# Designing a nanobody against a HicA family toxin

The surface this nanobody covers is a patch where helices, loops and strands come together, with hydrophobic side chains lying beside polar and charged ones. It belongs to a type II toxin-antitoxin system HicA family toxin from the Patescibacteria group.

Target sequence: MPRLNPLSAKKVIKKLESIGFIKTHQRGSHVYLKNADKIVTVPLHGGNKDVPIGTLHNIVVKQANLSIEKFNNL

Starting nanobody: QVQLVESGGGLVQAGGSLRLSCAVSGRTISTSLMGWFRQAPGKEREFVATINGFIGSTLYADSVKGRFTISRDTAKNMVFLQMNSLKIEDTALYYCAVGKNLKVNFERYREDDVYWGQGTQVTVSS

Here is the predicted structure of the unmutated complex.
Amino acid sequence: MPRLNPLSAKKVIKKLESIGFIKTHQRGSHVYLKNADKIVTVPLHGGNKDVPIGTLHNIVVKQANLSIEKFNNL
Amino acid sequence: QVQLVESGGGLVQAGGSLRLSCAVSGRTISTSLMGWFRQAPGKEREFVATINGFIGSTLYADSVKGRFTISRDTAKNMVFLQMNSLKIEDTALYYCAVGKNLKVNFERYREDDVYWGQGTQVTVSS
């Protein structure tokens, strides 16, 4: 059963940027990224804390429409 | 060497449909930004549509939204443009394009960032 690897917000953003997402703006503790018709929101948690797994799953699967395997291998 | 070969152009009556194909060699489209551009006589080349080969995100020029659909077949390394409800003003030489990386912006690109095909002619008659 594939599982997401825990990552900090900074690492999540770097993975998304590597496939063409671009930061558009930040509102409060949330960074918005866009890739054509797709929009992703990444919450910052200060420092190097990992993004909660449920939140990471929503970012990767629901918002970015990526498989867990594709995202982990980035 | 990256090569792009377009096909599927032709003469069609207004209101009709055509499907353009682009065979890509020398680069895997699953990790590439692909797109279609067009150039009518006496005009500058204009953006039509793009698809990100990795995530499948798409963007269309306003003039073609709802009528044209870009798609890909990663197994065959091909990109397609389905053109429906064609208008006389869609008459142009249509170019397949591949960005040199996934961060290329086809709406504001530099020529150095893009591989081009030789084009396929689409002519829409009344």

All structures and outcomes here come from evaluating computer models of the interface, and none has been measured. Residues are numbered sequentially along each chain, without an antibody numbering scheme.

In the starting design, CDR2 makes most of the contacts. Its N52 hydrogen-bonds to the backbone of target I19, while F54 and I55 together cover target I19, F21, N35, L66, K70 and L74. Binder S57 hydrogen-bonds to target N35, and the backbone of binder T58 to target D37. From CDR3, L102 rests against target I19. Each candidate is built on the running best and compared with it.

## N52D

What happens when the binder's N52 becomes aspartate? The swap is predicted to weaken binding sharply. Asparagine hydrogen-bonds to the backbone of target I19, whereas the candidate has no reliable placement on the target. The side chains are almost the same size, so chemistry is the likely cause: asparagine can donate a hydrogen bond to a backbone carbonyl, while charged aspartate cannot and is costly to bury.

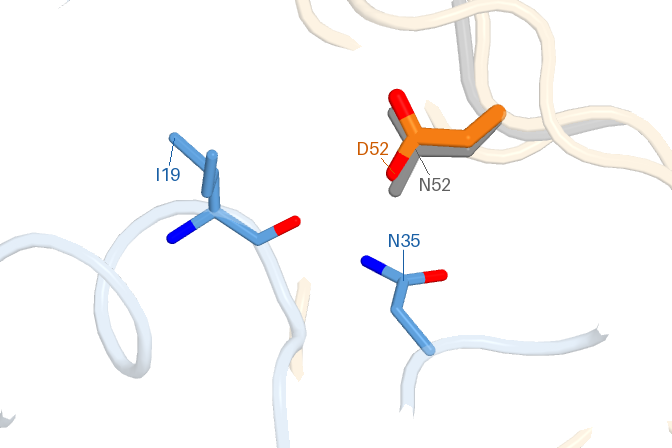
N52D is overlaid on the earlier design's pose, with the old side chain in gray, the new one in orange and target I19 and N35 in blue. The close-ups each come from a single predicted structure, whose polar contacts are dashed; the text follows the consensus of the predictions, so the two can differ.

## S57G

How does the binder respond to glycine at position 57 of CDR2? Binding is predicted to weaken. Serine hydrogen-bonds to target N35 and lies against N35 and K38. Glycine has no side chain to do either and may also loosen the loop. The model leaves this candidate's position uncertain, so these explanations are inferences.

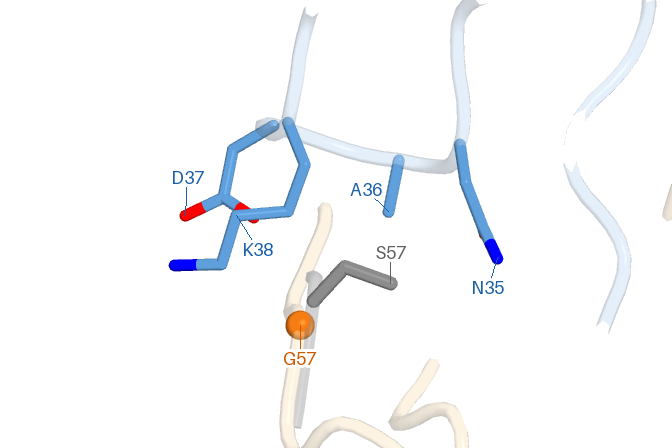
S57G is shown with target N35, A36, D37 and K38.

## N52R

What does arginine do in place of the binder's N52? It is predicted to weaken binding severely, and no trustworthy arrangement of the complex emerges. Arginine can donate hydrogen bonds, but it is long and charged. It probably cannot fit where the short asparagine reaches the backbone of target I19.

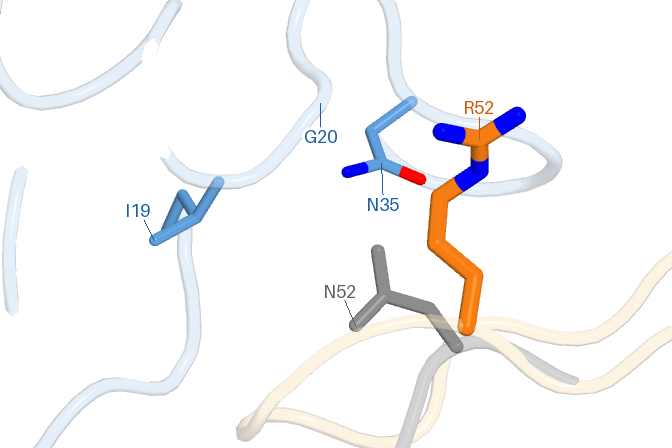
N52R is laid onto the earlier design's pose beside target I19, G20 and N35.

## N52K and L102M

How does lysine at 52 fare together with methionine at 102 in CDR3? The pair is predicted to weaken binding greatly. Both original residues contact target I19, N52 through a hydrogen bond and L102 through hydrophobic packing, and the candidate cannot be placed with confidence. Lysine is the likelier culprit, given the other charged residues tried at 52, but the effect of L102M cannot be separated out. The starting design remains the running best.

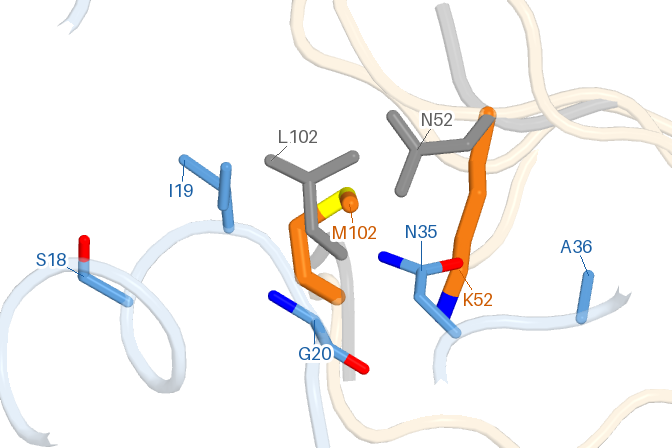
N52K and L102M are superimposed on the earlier design's pose near target S18, I19, G20, N35 and A36.

## I55P and S57D

What follows from putting proline at 55 and aspartate at 57 in CDR2? Together they are predicted to weaken binding by a wide margin. Before the swaps, I55 nestles against target F21, N35 and L66, and S57 bonds to N35; afterward, the binding geometry is unresolved. Proline could distort the loop and shrink its hydrophobic contact, while aspartate would bring a negative charge near target D37. Either or both could be responsible.

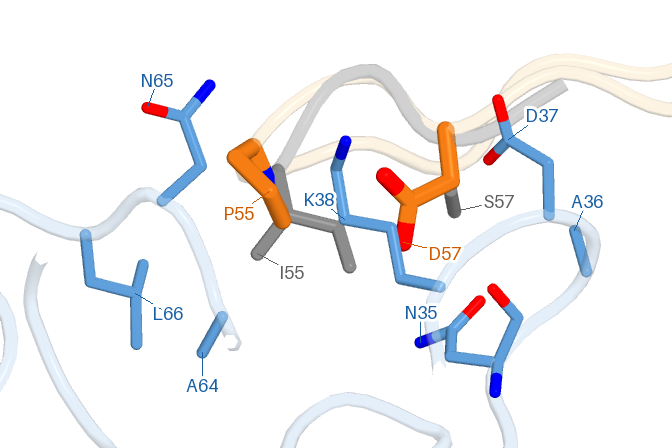
I55P and S57D are overlaid on the earlier design's pose, with target N35 through K38 and A64 through L66.

## F54M

What is the effect of replacing the binder's F54 with methionine? This swap is predicted to strengthen binding. Phenylalanine touches target I19, L66, K70 and L74, and its backbone hydrogen-bonds to K70. Methionine keeps the contacts with I19, L66 and L74 but gives up those with K70, while the backbone of neighboring I55 gains a hydrogen bond to target N65.

A flexible hydrophobic chain may follow this surface better than a rigid ring, letting the loop settle closer to N65. F54M is carried forward in the running best.

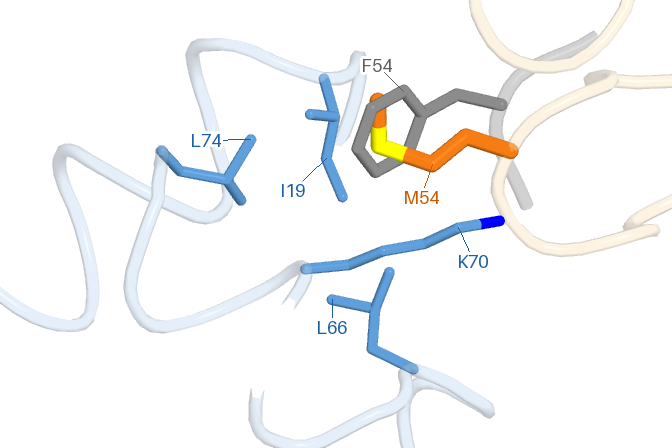
F54M is shown against target I19, L66, K70 and L74.

## V114I

Does isoleucine in place of V114 in CDR3 make a difference? Predicted binding stays about the same. Neither residue keeps up a contact with the target, so the extra carbon has no obvious way to contribute. The running best retains valine for now.

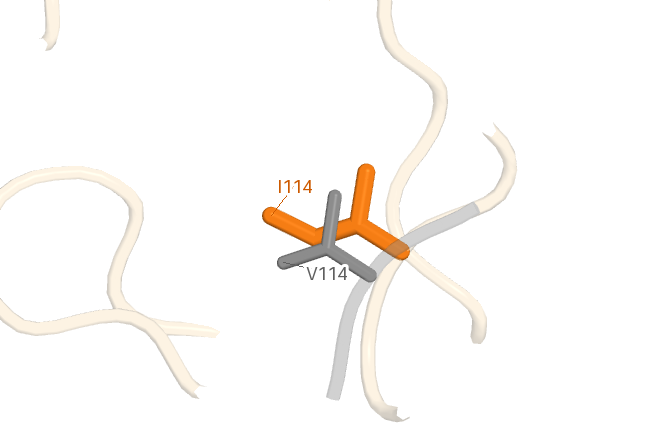
V114I is shown with no target residue close enough to draw.

## T31D and V114I

What if V114I is combined with aspartate in place of T31 in CDR1? The combination is predicted to strengthen binding. Threonine has no lasting contact with the target, but aspartate forms a salt bridge with target K70, pairing opposite charges beside the hydrophobic patch. Position 114 still contacts nothing on the target.

Because V114I alone made little difference on the same background, T31D probably accounts for the gain. Both swaps enter the running best.

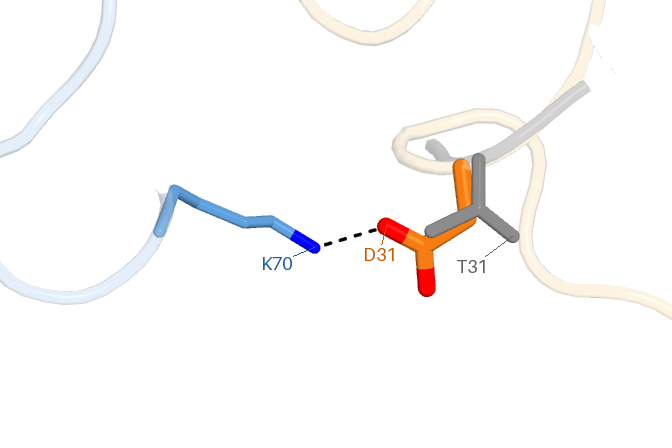
T31D is shown with target K70.

## I29V

How does shortening I29 to valine in CDR1 affect the design? It is predicted to strengthen binding. Neither side chain touches the target consistently, so the contacts do not explain the result. A subtle adjustment of the loop carrying D31 is possible, but that is speculation. The running best takes on V29.

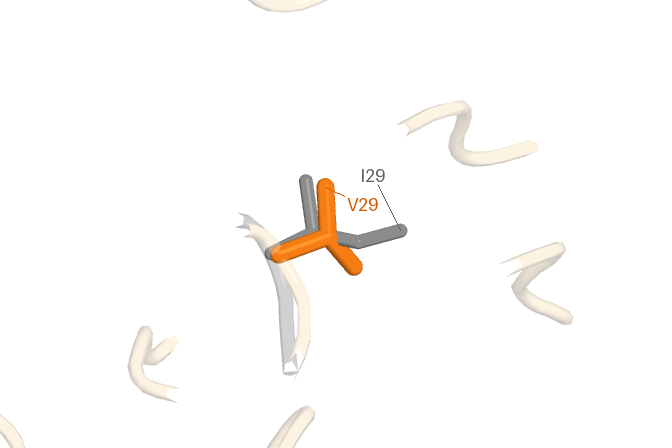
I29V appears without target residues, as none is near enough to draw.

## K103R

What changes when K103 in CDR3 becomes arginine? The swap is predicted to leave binding essentially unchanged. By this stage lysine lies against target S18, and arginine does the same. Both are long and positively charged, and they appear interchangeable for this contact. Lysine stays.

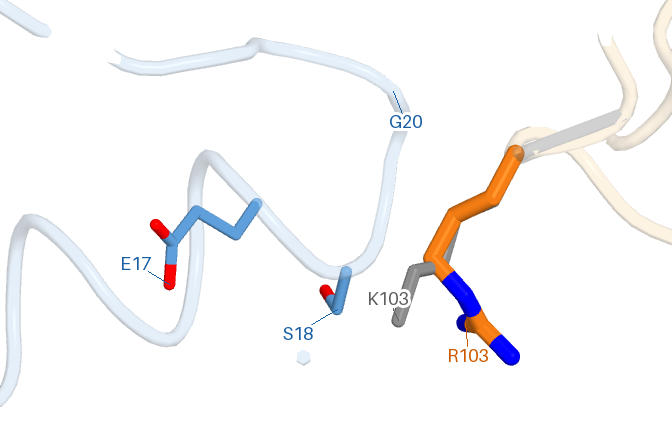
K103R is shown beside target E17, S18 and G20.

## L33A

What comes of trimming L33 in CDR1 to alanine? Binding is predicted to weaken substantially. Neither leucine nor alanine has a persistent target contact, so no lost interaction accounts for this. Leucine may support the neighboring binding loops from within the nanobody, a job that alanine would be too small to do.

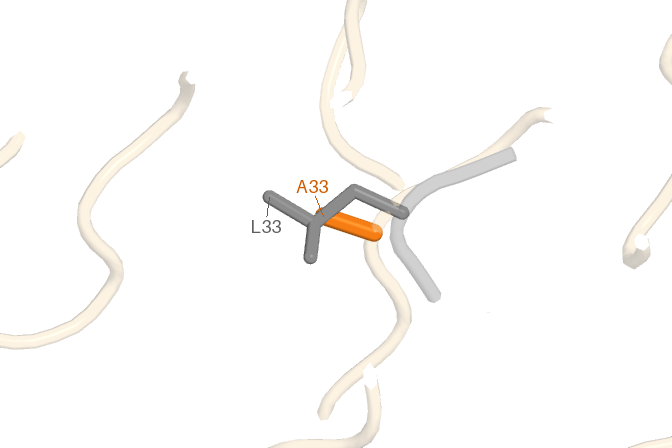
L33A is shown, with the target too distant for any of its residues to be drawn.

## D113Y

How does tyrosine perform in place of D113 in CDR3? The candidate is predicted to weaken binding dramatically. Neither residue engages the target steadily, yet the backbone-to-backbone hydrogen bond between binder T58 and target D37 disappears. Exchanging a small acid for a bulky ring may reshape CDR3 and shift how the whole nanobody sits, although the contacts do not show how the effect travels.

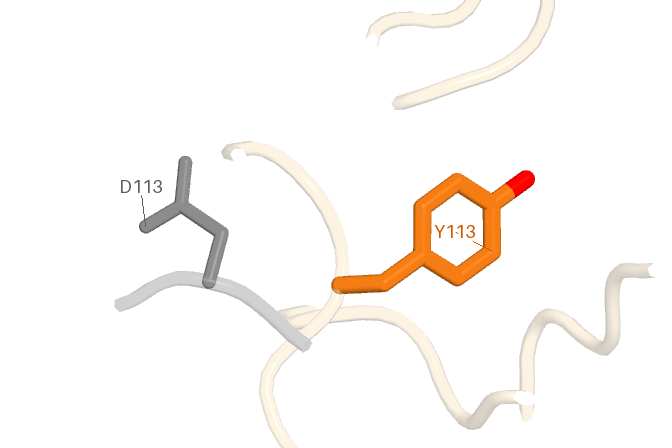
D113Y is shown with the old binder laid onto the new pose and no target residue within drawing range.

## N52W

What does tryptophan bring to the binder's position 52? It is predicted to weaken binding heavily. Where asparagine bonds to the backbone of target I19, the candidate yields no dependable model of the complex. Tryptophan is neutral and has a hydrogen-bond donor, but its double ring is probably too large for the space.

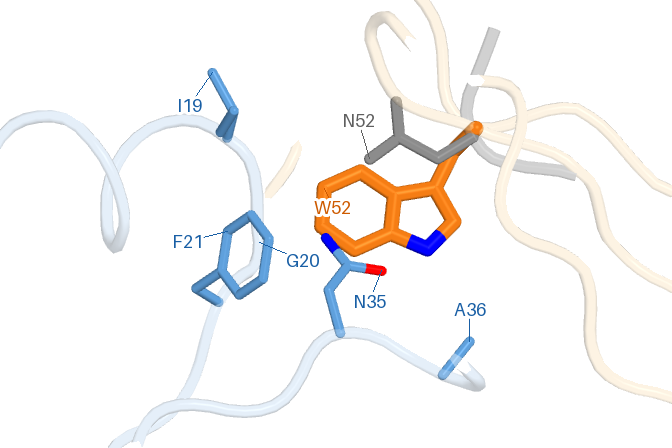
N52W is superimposed on the earlier design's pose among target I19, G20, F21, N35 and A36.

## N52E

And how does glutamate behave at the same position? Again the swap is predicted to weaken binding sharply, leaving the nanobody's placement unclear. Glutamate is longer than asparagine, charged, and unable to donate a hydrogen bond to the backbone of target I19. Taken together, the swaps at 52 suggest that the site needs a side chain that is at once short, neutral and a donor.

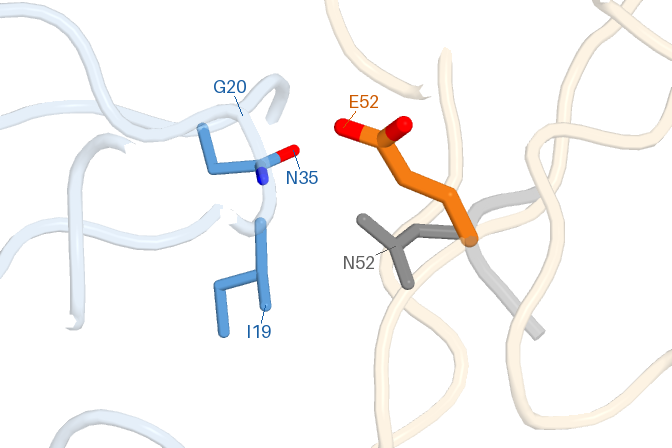
N52E is laid onto the earlier design's pose next to target I19, G20 and N35.

## I55Q

What happens if the binder's I55 becomes glutamine? Binding is predicted to weaken a great deal. In the running best, isoleucine fits against target F21, N35, K38 and L66, with its backbone bonded to N65. With glutamine, the model finds no convincing fit. A polar amide is probably a poor partner for F21 and L66, and both this candidate and the earlier one containing proline are consistent with a need for a branched hydrophobic side chain.

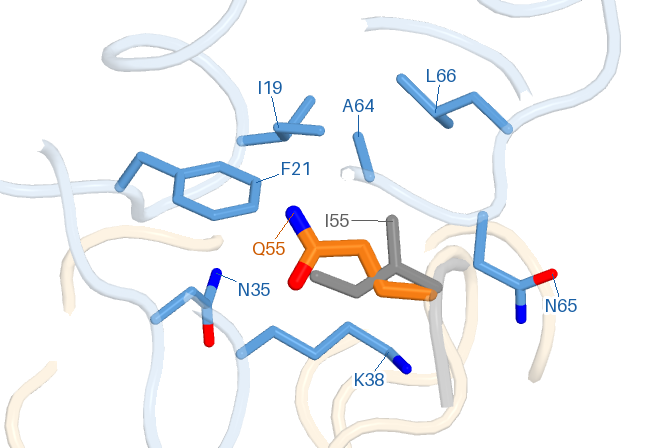
I55Q is overlaid on the earlier design's pose, with target I19, F21, N35, K38, A64, N65 and L66.

## S57T

What is the result of changing the binder's S57 to threonine? The swap is predicted to weaken binding. Threonine keeps the hydrogen bond to target N35 and the contacts with N35 and K38, and both it and binder L59 now touch target A36. However, the backbone bonds from binder I55 to target N65 and from binder T58 to target D37 are lost.

The added methyl group seems to nudge the loop out of position, trading well-aligned hydrogen bonds for extra packing. Alongside the glycine result, this suggests that the site needs a hydroxyl with little bulk around it. Serine is kept.

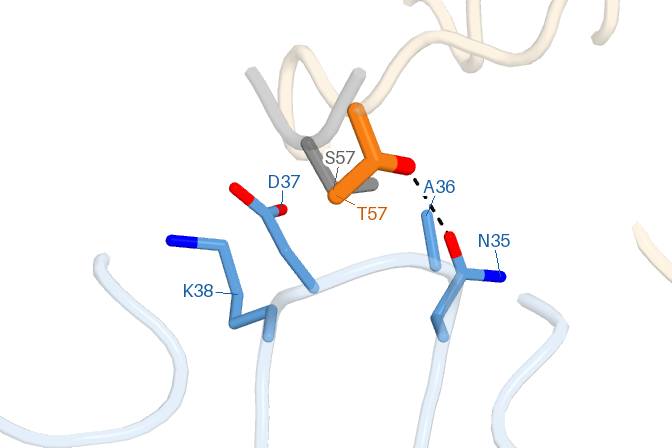
S57T is shown with target N35, A36, D37 and K38.

## What this target wants from a binder

The best design overall carries I29V, T31D, F54M and V114I. Its modelled interface is confident, and it is predicted to bind much more strongly than the starting nanobody.

Final nanobody: QVQLVESGGGLVQAGGSLRLSCAVSGRTVSDSLMGWFRQAPGKEREFVATINGMIGSTLYADSVKGRFTISRDTAKNMVFLQMNSLKIEDTALYYCAVGKNLKVNFERYREDDIYWGQGTQVTVSS

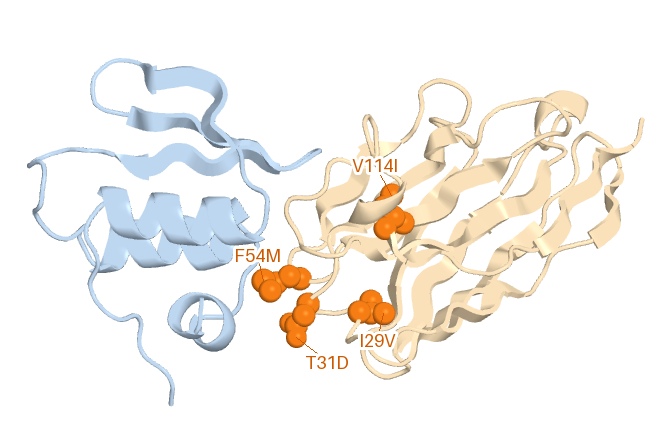
The whole final complex is shown with the target in pale blue, the binder in pale orange and the side chains that differ from the start as orange spheres.

The predictions favor an interface carried by CDR2. Position 52 calls for asparagine, a short neutral partner for the backbone of target I19. Position 54 suits flexible, hydrophobic methionine, which in the final model touches target I19, L66, L74 and also K70. Position 55 favors isoleucine against target F21 and L66, and position 57 favors serine bonded to target N35. These choices accompany the backbone hydrogen bonds from binder I55 to target N65 and from binder T58 to target D37.

Around that core, the models favor aspartate at binder position 31 to pair with target K70, and valine at 29 for reasons the contacts leave open. Binder L102 covers target I19, while lysine or arginine serves at 103 and valine or isoleucine at 114.

The predictions argue against charge or bulk at 52, glutamine at 55, and either removing or enlarging the side chain at 57. They also disfavor L33A and D113Y, which suggests that residues with no steady target contact can still be needed to hold the binding loops in shape.